# Fitting a nanobody to a helical surface

How can a nanobody cover a patch where greasy side chains lie among polar and charged ones? Burying hydrocarbon is generally favorable, but each polar group stripped of water needs a new partner. A largely helical site on an antibiotic biosynthesis monooxygenase family protein from Tahibacter poses this problem.

Target sequence: MSADGEIHITIWEFQVPEEHREAFEKHYGPNGTWAALFRRGEGHLGTSLLRNTDAPGRYFTIDRWQSESHYAAFRQAYATQYQAIDQICEELTAGEHHIGTFIDIQ

Starting nanobody: EVQLVESGGGLVQAGGSLRLSCAASGSISSDGFLGWYRQAPGKQRVVVASIMDGGPPIYSNSVKGRFTISRDNAKNTVYLQMNSLKPEDTAVYYCWLHEGPNDEYWGQGTQVTVSS

The predicted pose of the binder on its target:
């Protein structure tokens, strides 16, 4: 399978103070602000927000794209709006960690 | 070709209100992203508010609760209701439209000046 045909997955981890969790979930959830923007990108396959059951302030996002090229084109084409949402959301979290970018092996 | 025409700027005392309008003329898609940015003297242009299909409006933290963005699809117009204005809201306000990938349009800007 070519690299352009392999599903591209991006995973982020967040630490969110209790007072910001409701707002964070509104923006980062699959029906939230980020998901609405991502859906405009050709090749977007979905976004998931995971809340850790043992550590309620710890979250993962999982974003799936048809390929790395689709994700790169999206970032270029929607840079202005991406930056706007990022600016608004940055005060909601105490920590953000890029876990990595992955290819779905099967 | 899309043209964006802003109106409603002016001088206002702190605590006052203004309503900005941005009319899009020409042929546009019904579902473009629309919004307002502002540029204060000596600063970079920053987002104020944006409205996009399929999601809630977004607001910068400095205006949340005071400003409201709305869209009238029948008139092809976006509005920014600005309440409880402060001197730090003084800026040139720009209407912005993003129709598709790499397809952005900006208005000429309208000055808002808030006196103390």

All structures and binding effects here are computed predictions, and none is measured. Numbering is sequential along each chain, with no antibody scheme. Mutations are always in the binder, whose variable loops are CDR1, CDR2 and CDR3. Each candidate is made from the running best and compared with it.

## D31N and I58L

Problem. What follows from D31N in CDR1 together with I58L in CDR2?

Solution. The pair is expected to hurt and is dropped. Binder Asn31 keeps the backbone hydrogen bond to target Arg40, and Leu58 adds target His27 and Thr33 to its contacts with Ile85 and Ile88. Binder Phe33, however, loses its packing against Arg40, which may offset the gains.

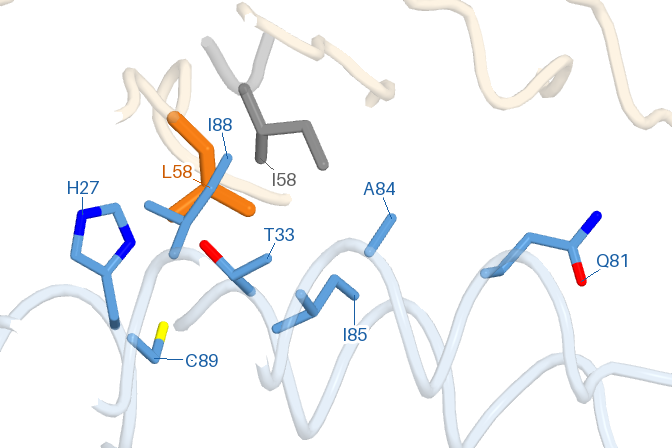
I58L near target His27, Thr33, Ile85 and Ile88, with the old side chain gray, the new one orange and target residues blue. The close-ups each come from a single predicted structure, whose polar contacts are dashed; the text follows the consensus of the predictions, so the two can differ.

## F33L

Problem. Can leucine replace the CDR1 aromatic ring through F33L?

Solution. The calculation disfavors it, so the starting design stays. Binder Phe33 lies against target Leu37, Arg40 and Tyr78, whereas leucine meets Arg40 and Gln81. The smaller side chain apparently cannot span the same hydrophobic patch.

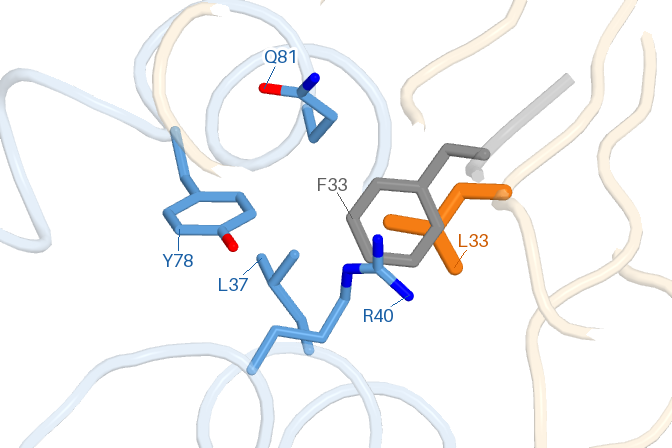
F33L beside target Leu37, Arg40, Tyr78 and Gln81.

## D31N, H98D and E99Q

Problem. How does D31N fare with the CDR3 mutations H98D and E99Q?

Solution. This candidate is strongly disfavored and discarded. It has no reliable modelled placement, so its contacts are unknown. Binder His98 originally rests against target Tyr78 and hydrogen-bonds to the Ala77 backbone, while binder Glu99 has no steady partner. Losing histidine's contacts may matter, but the mutations are not separated.

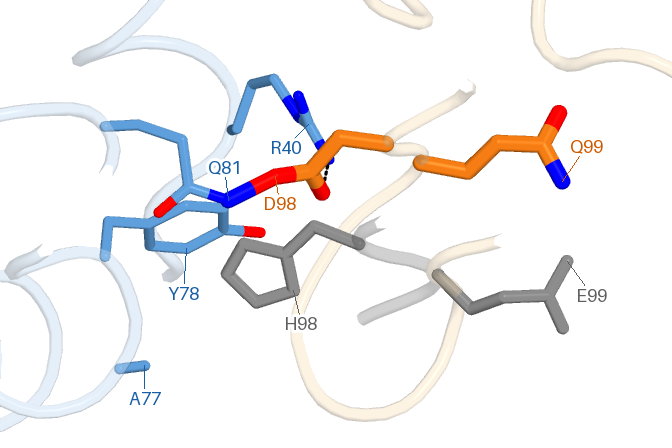
H98D and E99Q with target Arg40, Ala77, Tyr78 and Gln81.

## D31N, G55A and P101Y

Problem. What happens when D31N accompanies G55A in CDR2 and P101Y in CDR3?

Solution. The calculation favors the set, which becomes the running best. Binder Pro101 only grazes target Ala77 and Tyr78. Tyrosine lies against both, reaches Gly41, Glu42, Ala73 and Phe74, and hydrogen-bonds to the Glu42 backbone. Binder Trp106 also gains target Thr80. Contacts at binder positions 31 and 55 are unchanged, making tyrosine the likeliest contributor, though this candidate cannot establish that.

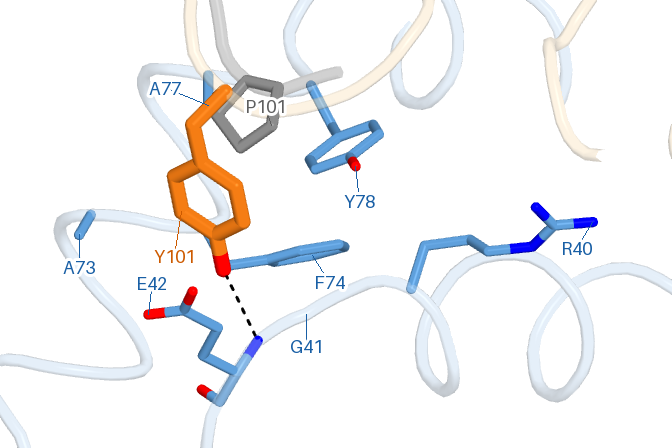
P101Y among target Gly41, Glu42, Ala73, Phe74, Ala77 and Tyr78.

## M52I, Y59V and E104S

Problem. What do M52I and Y59V in CDR2 do alongside E104S in CDR3?

Solution. They are expected to hurt badly and are set aside. Binder Glu104 hydrogen-bonds to target Thr80, which the shorter serine no longer holds. Binder Ile52 settles against target Ala36 and Arg40, and position 59 stays marginal, but binder Phe33 loses target Arg40 and Tyr78. These losses plausibly outweigh the new packing.

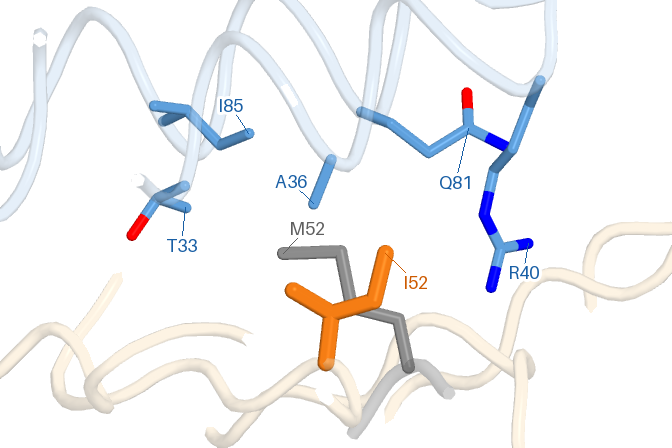
M52I near target Thr33, Ala36, Arg40, Gln81 and Ile85.

## I58L

Problem. I58L alone moves a side-chain branch outward. Does that matter?

Solution. It is disfavored by the calculation, and isoleucine stays. Leucine extends the contact with target Ile88 to His27, Ile85 and Cys89. Meanwhile binder Phe33 trades target Arg40 and Tyr78 for Ile85, suggesting that the local gain disturbs the ring's fit.

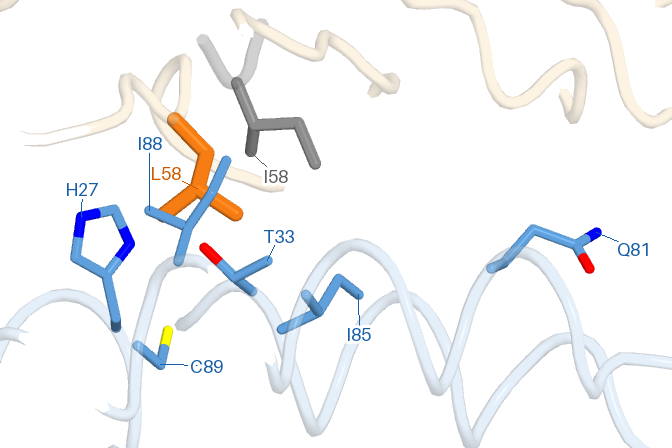
I58L with target His27, Ile85, Ile88 and Cys89.

## G32S

Problem. What does a small polar side chain, introduced by G32S, do in CDR1?

Solution. The calculation is indifferent, and glycine is retained. Neither residue contacts the target steadily. Neighboring binder Asn31 gains packing against target Arg40 without evident benefit.

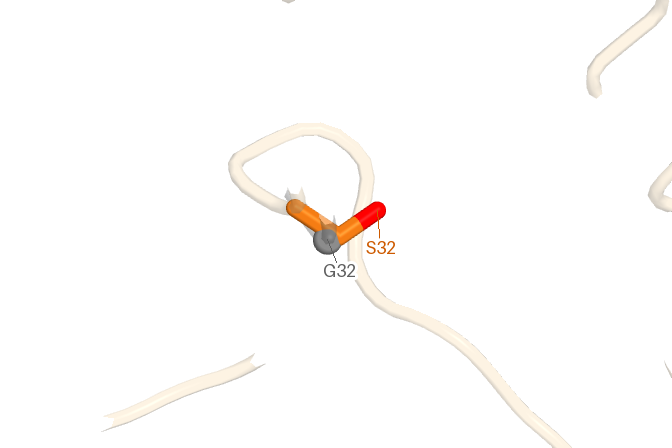
G32S, with no target residue close enough to draw.

## F33L

Problem. How does F33L fare now that the binder carries Tyr101?

Solution. It is strongly disfavored and is not kept. Binder Phe33 contacts target Leu37, Arg40, Tyr78 and Gln81, while the leucine candidate cannot be placed with confidence. The ring appears to anchor this arrangement.

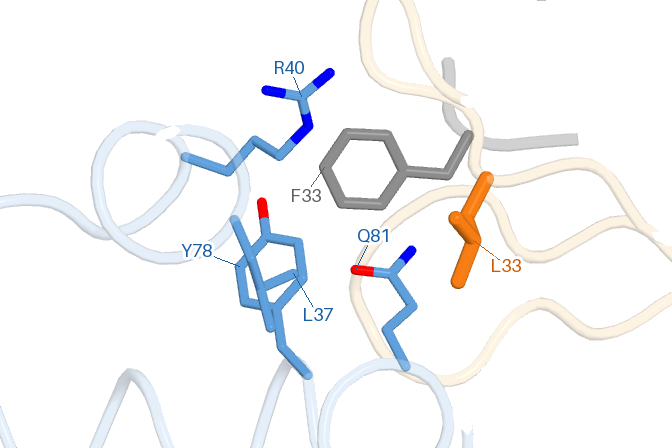
F33L among target Leu37, Arg40, Tyr78 and Gln81.

## E99Q

Problem. Does removing a CDR3 charge through E99Q change anything?

Solution. Little difference is expected, so the running best stands. Binder Glu99 has no steady target partner and glutamine merely brushes target Tyr78, so the charge probably matters little here.

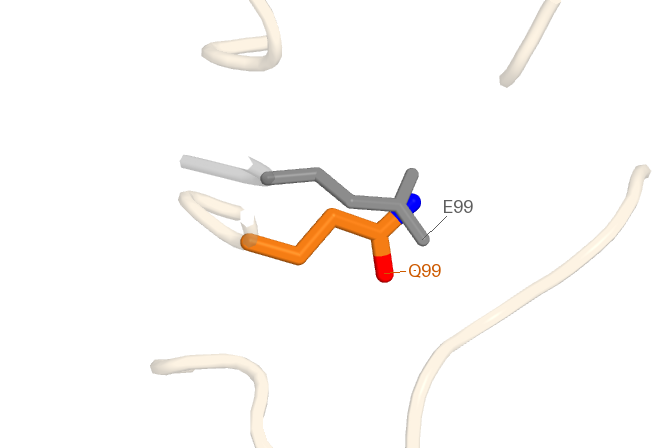
E99Q, with no target residue within drawing range.

## Y101N

Problem. What if Y101N exchanges the CDR3 ring for a small amide?

Solution. The mutation is expected to hurt, and tyrosine stays. Asparagine loses all of the ring's packing and its hydrogen bond to the target Glu42 backbone. Binder Tyr37 and Trp106 also leave target Thr80. This isolated change supports a contribution from tyrosine in this pose.

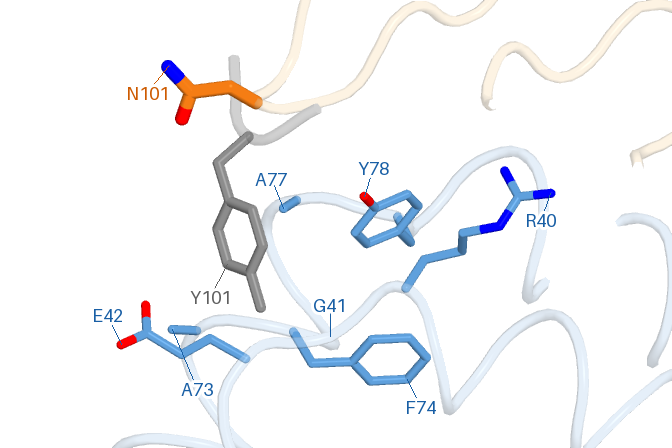
Y101N near target Gly41, Glu42, Phe74, Ala77 and Tyr78.

## F33L and I58L

Problem. What results when F33L and I58L are made together?

Solution. The pair is favored and joins the running best, although each alone is disfavored. The nanobody shifts its pose. Binder Leu33 sits against target Gln81 and Ile85, leaving Leu37, Arg40 and Tyr78, while binder Leu58 meets target His27, Ile85, Ile88 and Cys89.

New hydrogen bonds link binder Ser30 to target Arg40 and binder Asn31 to target Tyr78, though those from binder Ser50 and Asn61 are lost. Plausibly, Leu58 encourages a seating that suits leucine at position 33 better than the bulkier ring.

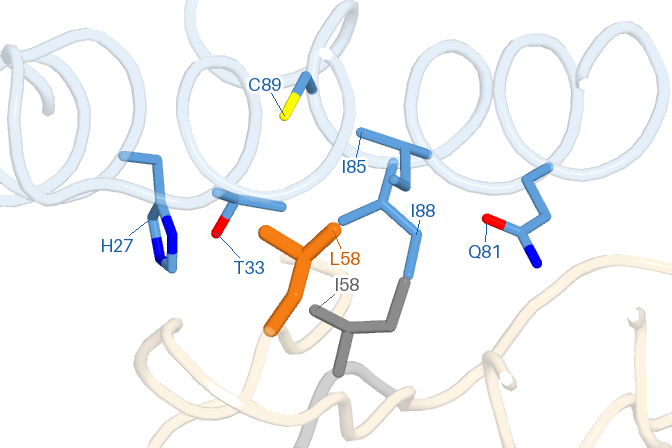
I58L beside target His27, Gln81, Ile85, Ile88 and Cys89.

## L33Y, G54R and L58Y

Problem. How does the interface respond to larger side chains from L33Y, G54R and L58Y?

Solution. The calculation strongly disfavors them, and none is kept. No dependable complex emerges. Both binder leucines contact target Ile85, where tyrosines may be too bulky, and arginine in CDR2 would lie near target Arg39. Neither explanation is isolated here.

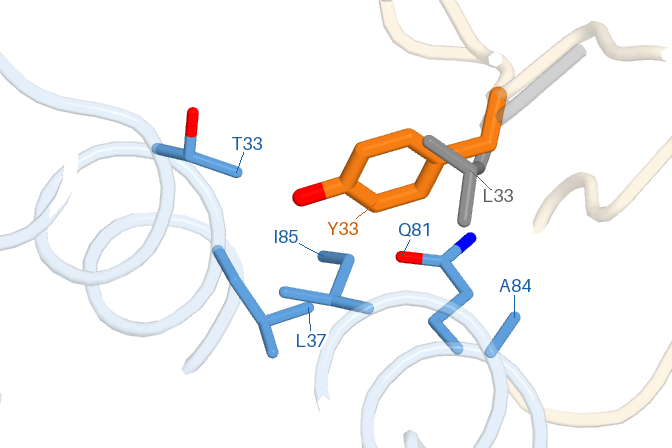
L33Y laid onto the earlier design's pose, with target Leu37, Gln81, Ala84 and Ile85.

## H98D

Problem. What does H98D alone do in the shifted interface?

Solution. It is expected to help and is carried forward. Binder His98 rests against target Thr80 and Gln81, with a backbone hydrogen bond to the latter. Aspartate keeps that bond and adds side-chain hydrogen bonds to both residues. A compact carboxylate seems well suited to their hydroxyl and amide donors. The earlier, disfavored candidate containing H98D starts from a different pose and includes other mutations.

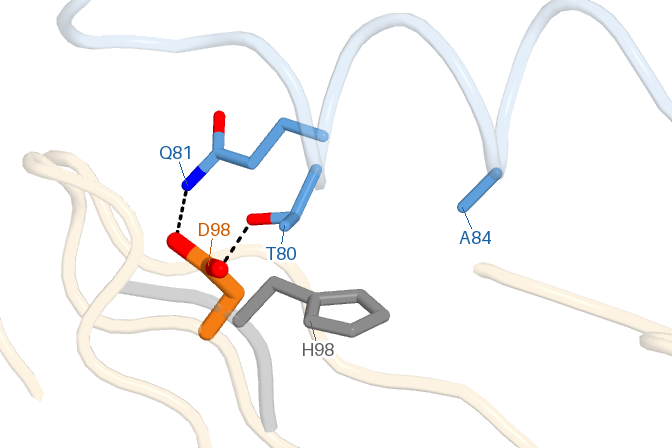
H98D with target Thr80, Gln81 and Ala84.

## N102Y

Problem. What is the effect of placing a ring in CDR3 through N102Y?

Solution. The prediction is about level, so asparagine remains. Binder Asn102 hydrogen-bonds along the target backbone at Gln76, Ala77, Ala79 and Thr80, while tyrosine keeps only packing against Thr80. New packing by binder Asp98 and Tyr101 may compensate, but the contacts do not clearly explain the tolerance.

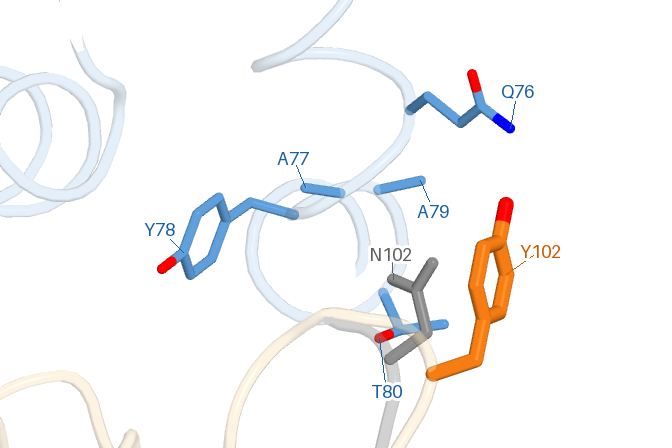
N102Y beside target Gln76, Ala77, Ala79 and Thr80.

## M52R, G100R and N102G

Problem. What comes of M52R in CDR2 with G100R and N102G in CDR3?

Solution. This combination is expected to hurt greatly and is dropped. Its placement is uncertain. Binder Met52 lies against target Ala36, Leu37 and Arg40, where arginine would bring charge to hydrocarbon and to another positive group. Binder Arg100 adds bulk, and Gly102 removes a hydrogen-bonding side chain. Any of these could contribute.

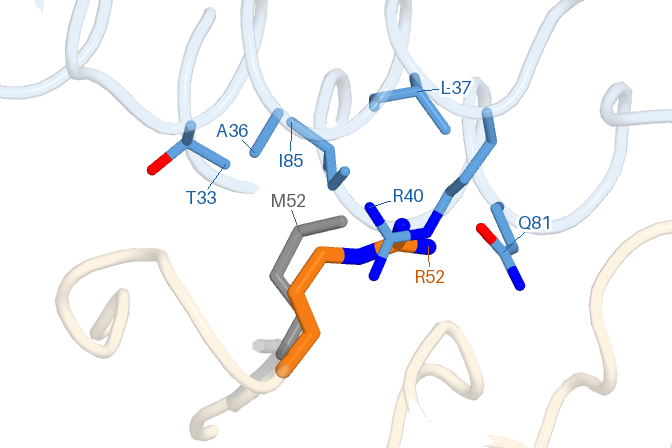
M52R laid onto the earlier design's pose, near target Ala36, Leu37 and Arg40.

## N31V and G54R

Problem. How do N31V in CDR1 and G54R in CDR2 fare together?

Solution. They are neither favored nor disfavored, and the running best stays. Binder Val31 preserves the backbone hydrogen bonds to target Arg40 and Gln81, and replaces the bond to Tyr78 with packing. Binder Arg54 approaches the like charge of target Arg39 without an evident net penalty.

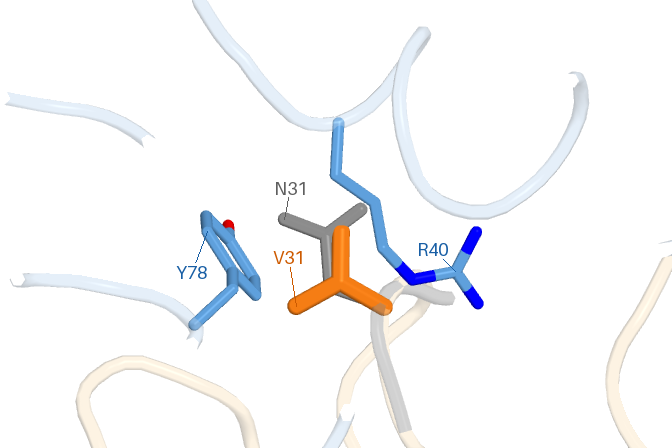
N31V with target Arg40 and Tyr78.

## N31W

Problem. What does the much larger side chain from N31W do?

Solution. No appreciable change is expected, and asparagine is kept. Tryptophan loses the hydrogen bond to target Tyr78 but retains packing against Arg40 and the backbone bonds to Arg40 and Gln81. This position seems to work mainly through its backbone.

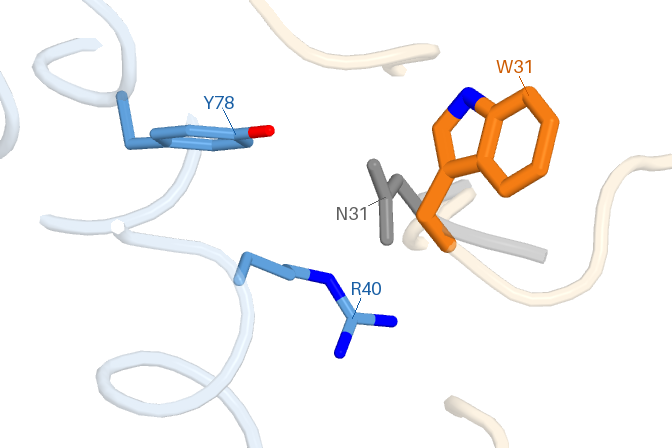
N31W beside target Arg40 and Tyr78.

## What the target wants

The overall best carries D31N, F33L, G55A, I58L, H98D and P101Y, and the calculation strongly favors it over the start.

Final sequence: EVQLVESGGGLVQAGGSLRLSCAASGSISSNGLLGWYRQAPGKQRVVVASIMDGAPPLYSNSVKGRFTISRDNAKNTVYLQMNSLKPEDTAVYYCWLDEGYNDEYWGQGTQVTVSS

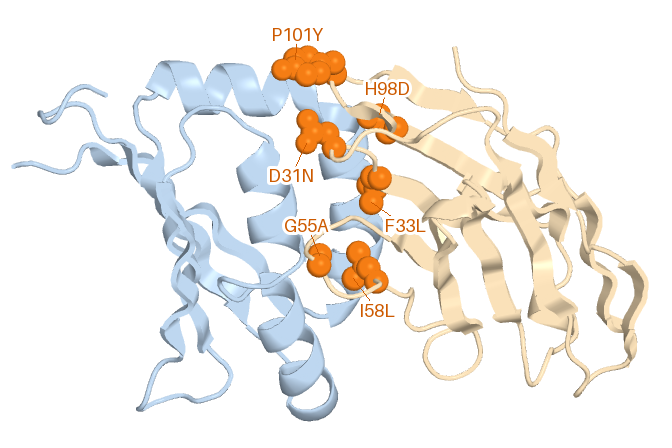
The whole final complex, with the target pale blue, the binder pale orange and side chains that differ from the start as orange spheres.

The predictions favor leucines at binder positions 33 and 58, introduced together, around target Ile85. Nearby, the flexible, uncharged binder Met52 covers target Ala36, Leu37 and Arg40. The polar part of the site suits hydrogen-bond partners: binder Asp98 engages target Thr80 and Gln81, and binder Asn102 follows the adjacent backbone, although tyrosine is tolerated there. Tyrosine at binder position 101 is favored over asparagine before the pose shifts, and in the final complex it holds target Ala77. Binder position 31 accepts varied side chains while its backbone bonds persist.

The predictions argue against either leucine mutation alone, against the combinations that put tyrosines at binder positions 33 and 58 or arginines at 52 and 100, and against changing Met52, Tyr59 and Glu104 to shorter residues together. Above all, they favor choosing side chains as a set, because a residue's value depends on how the rest of the nanobody sits.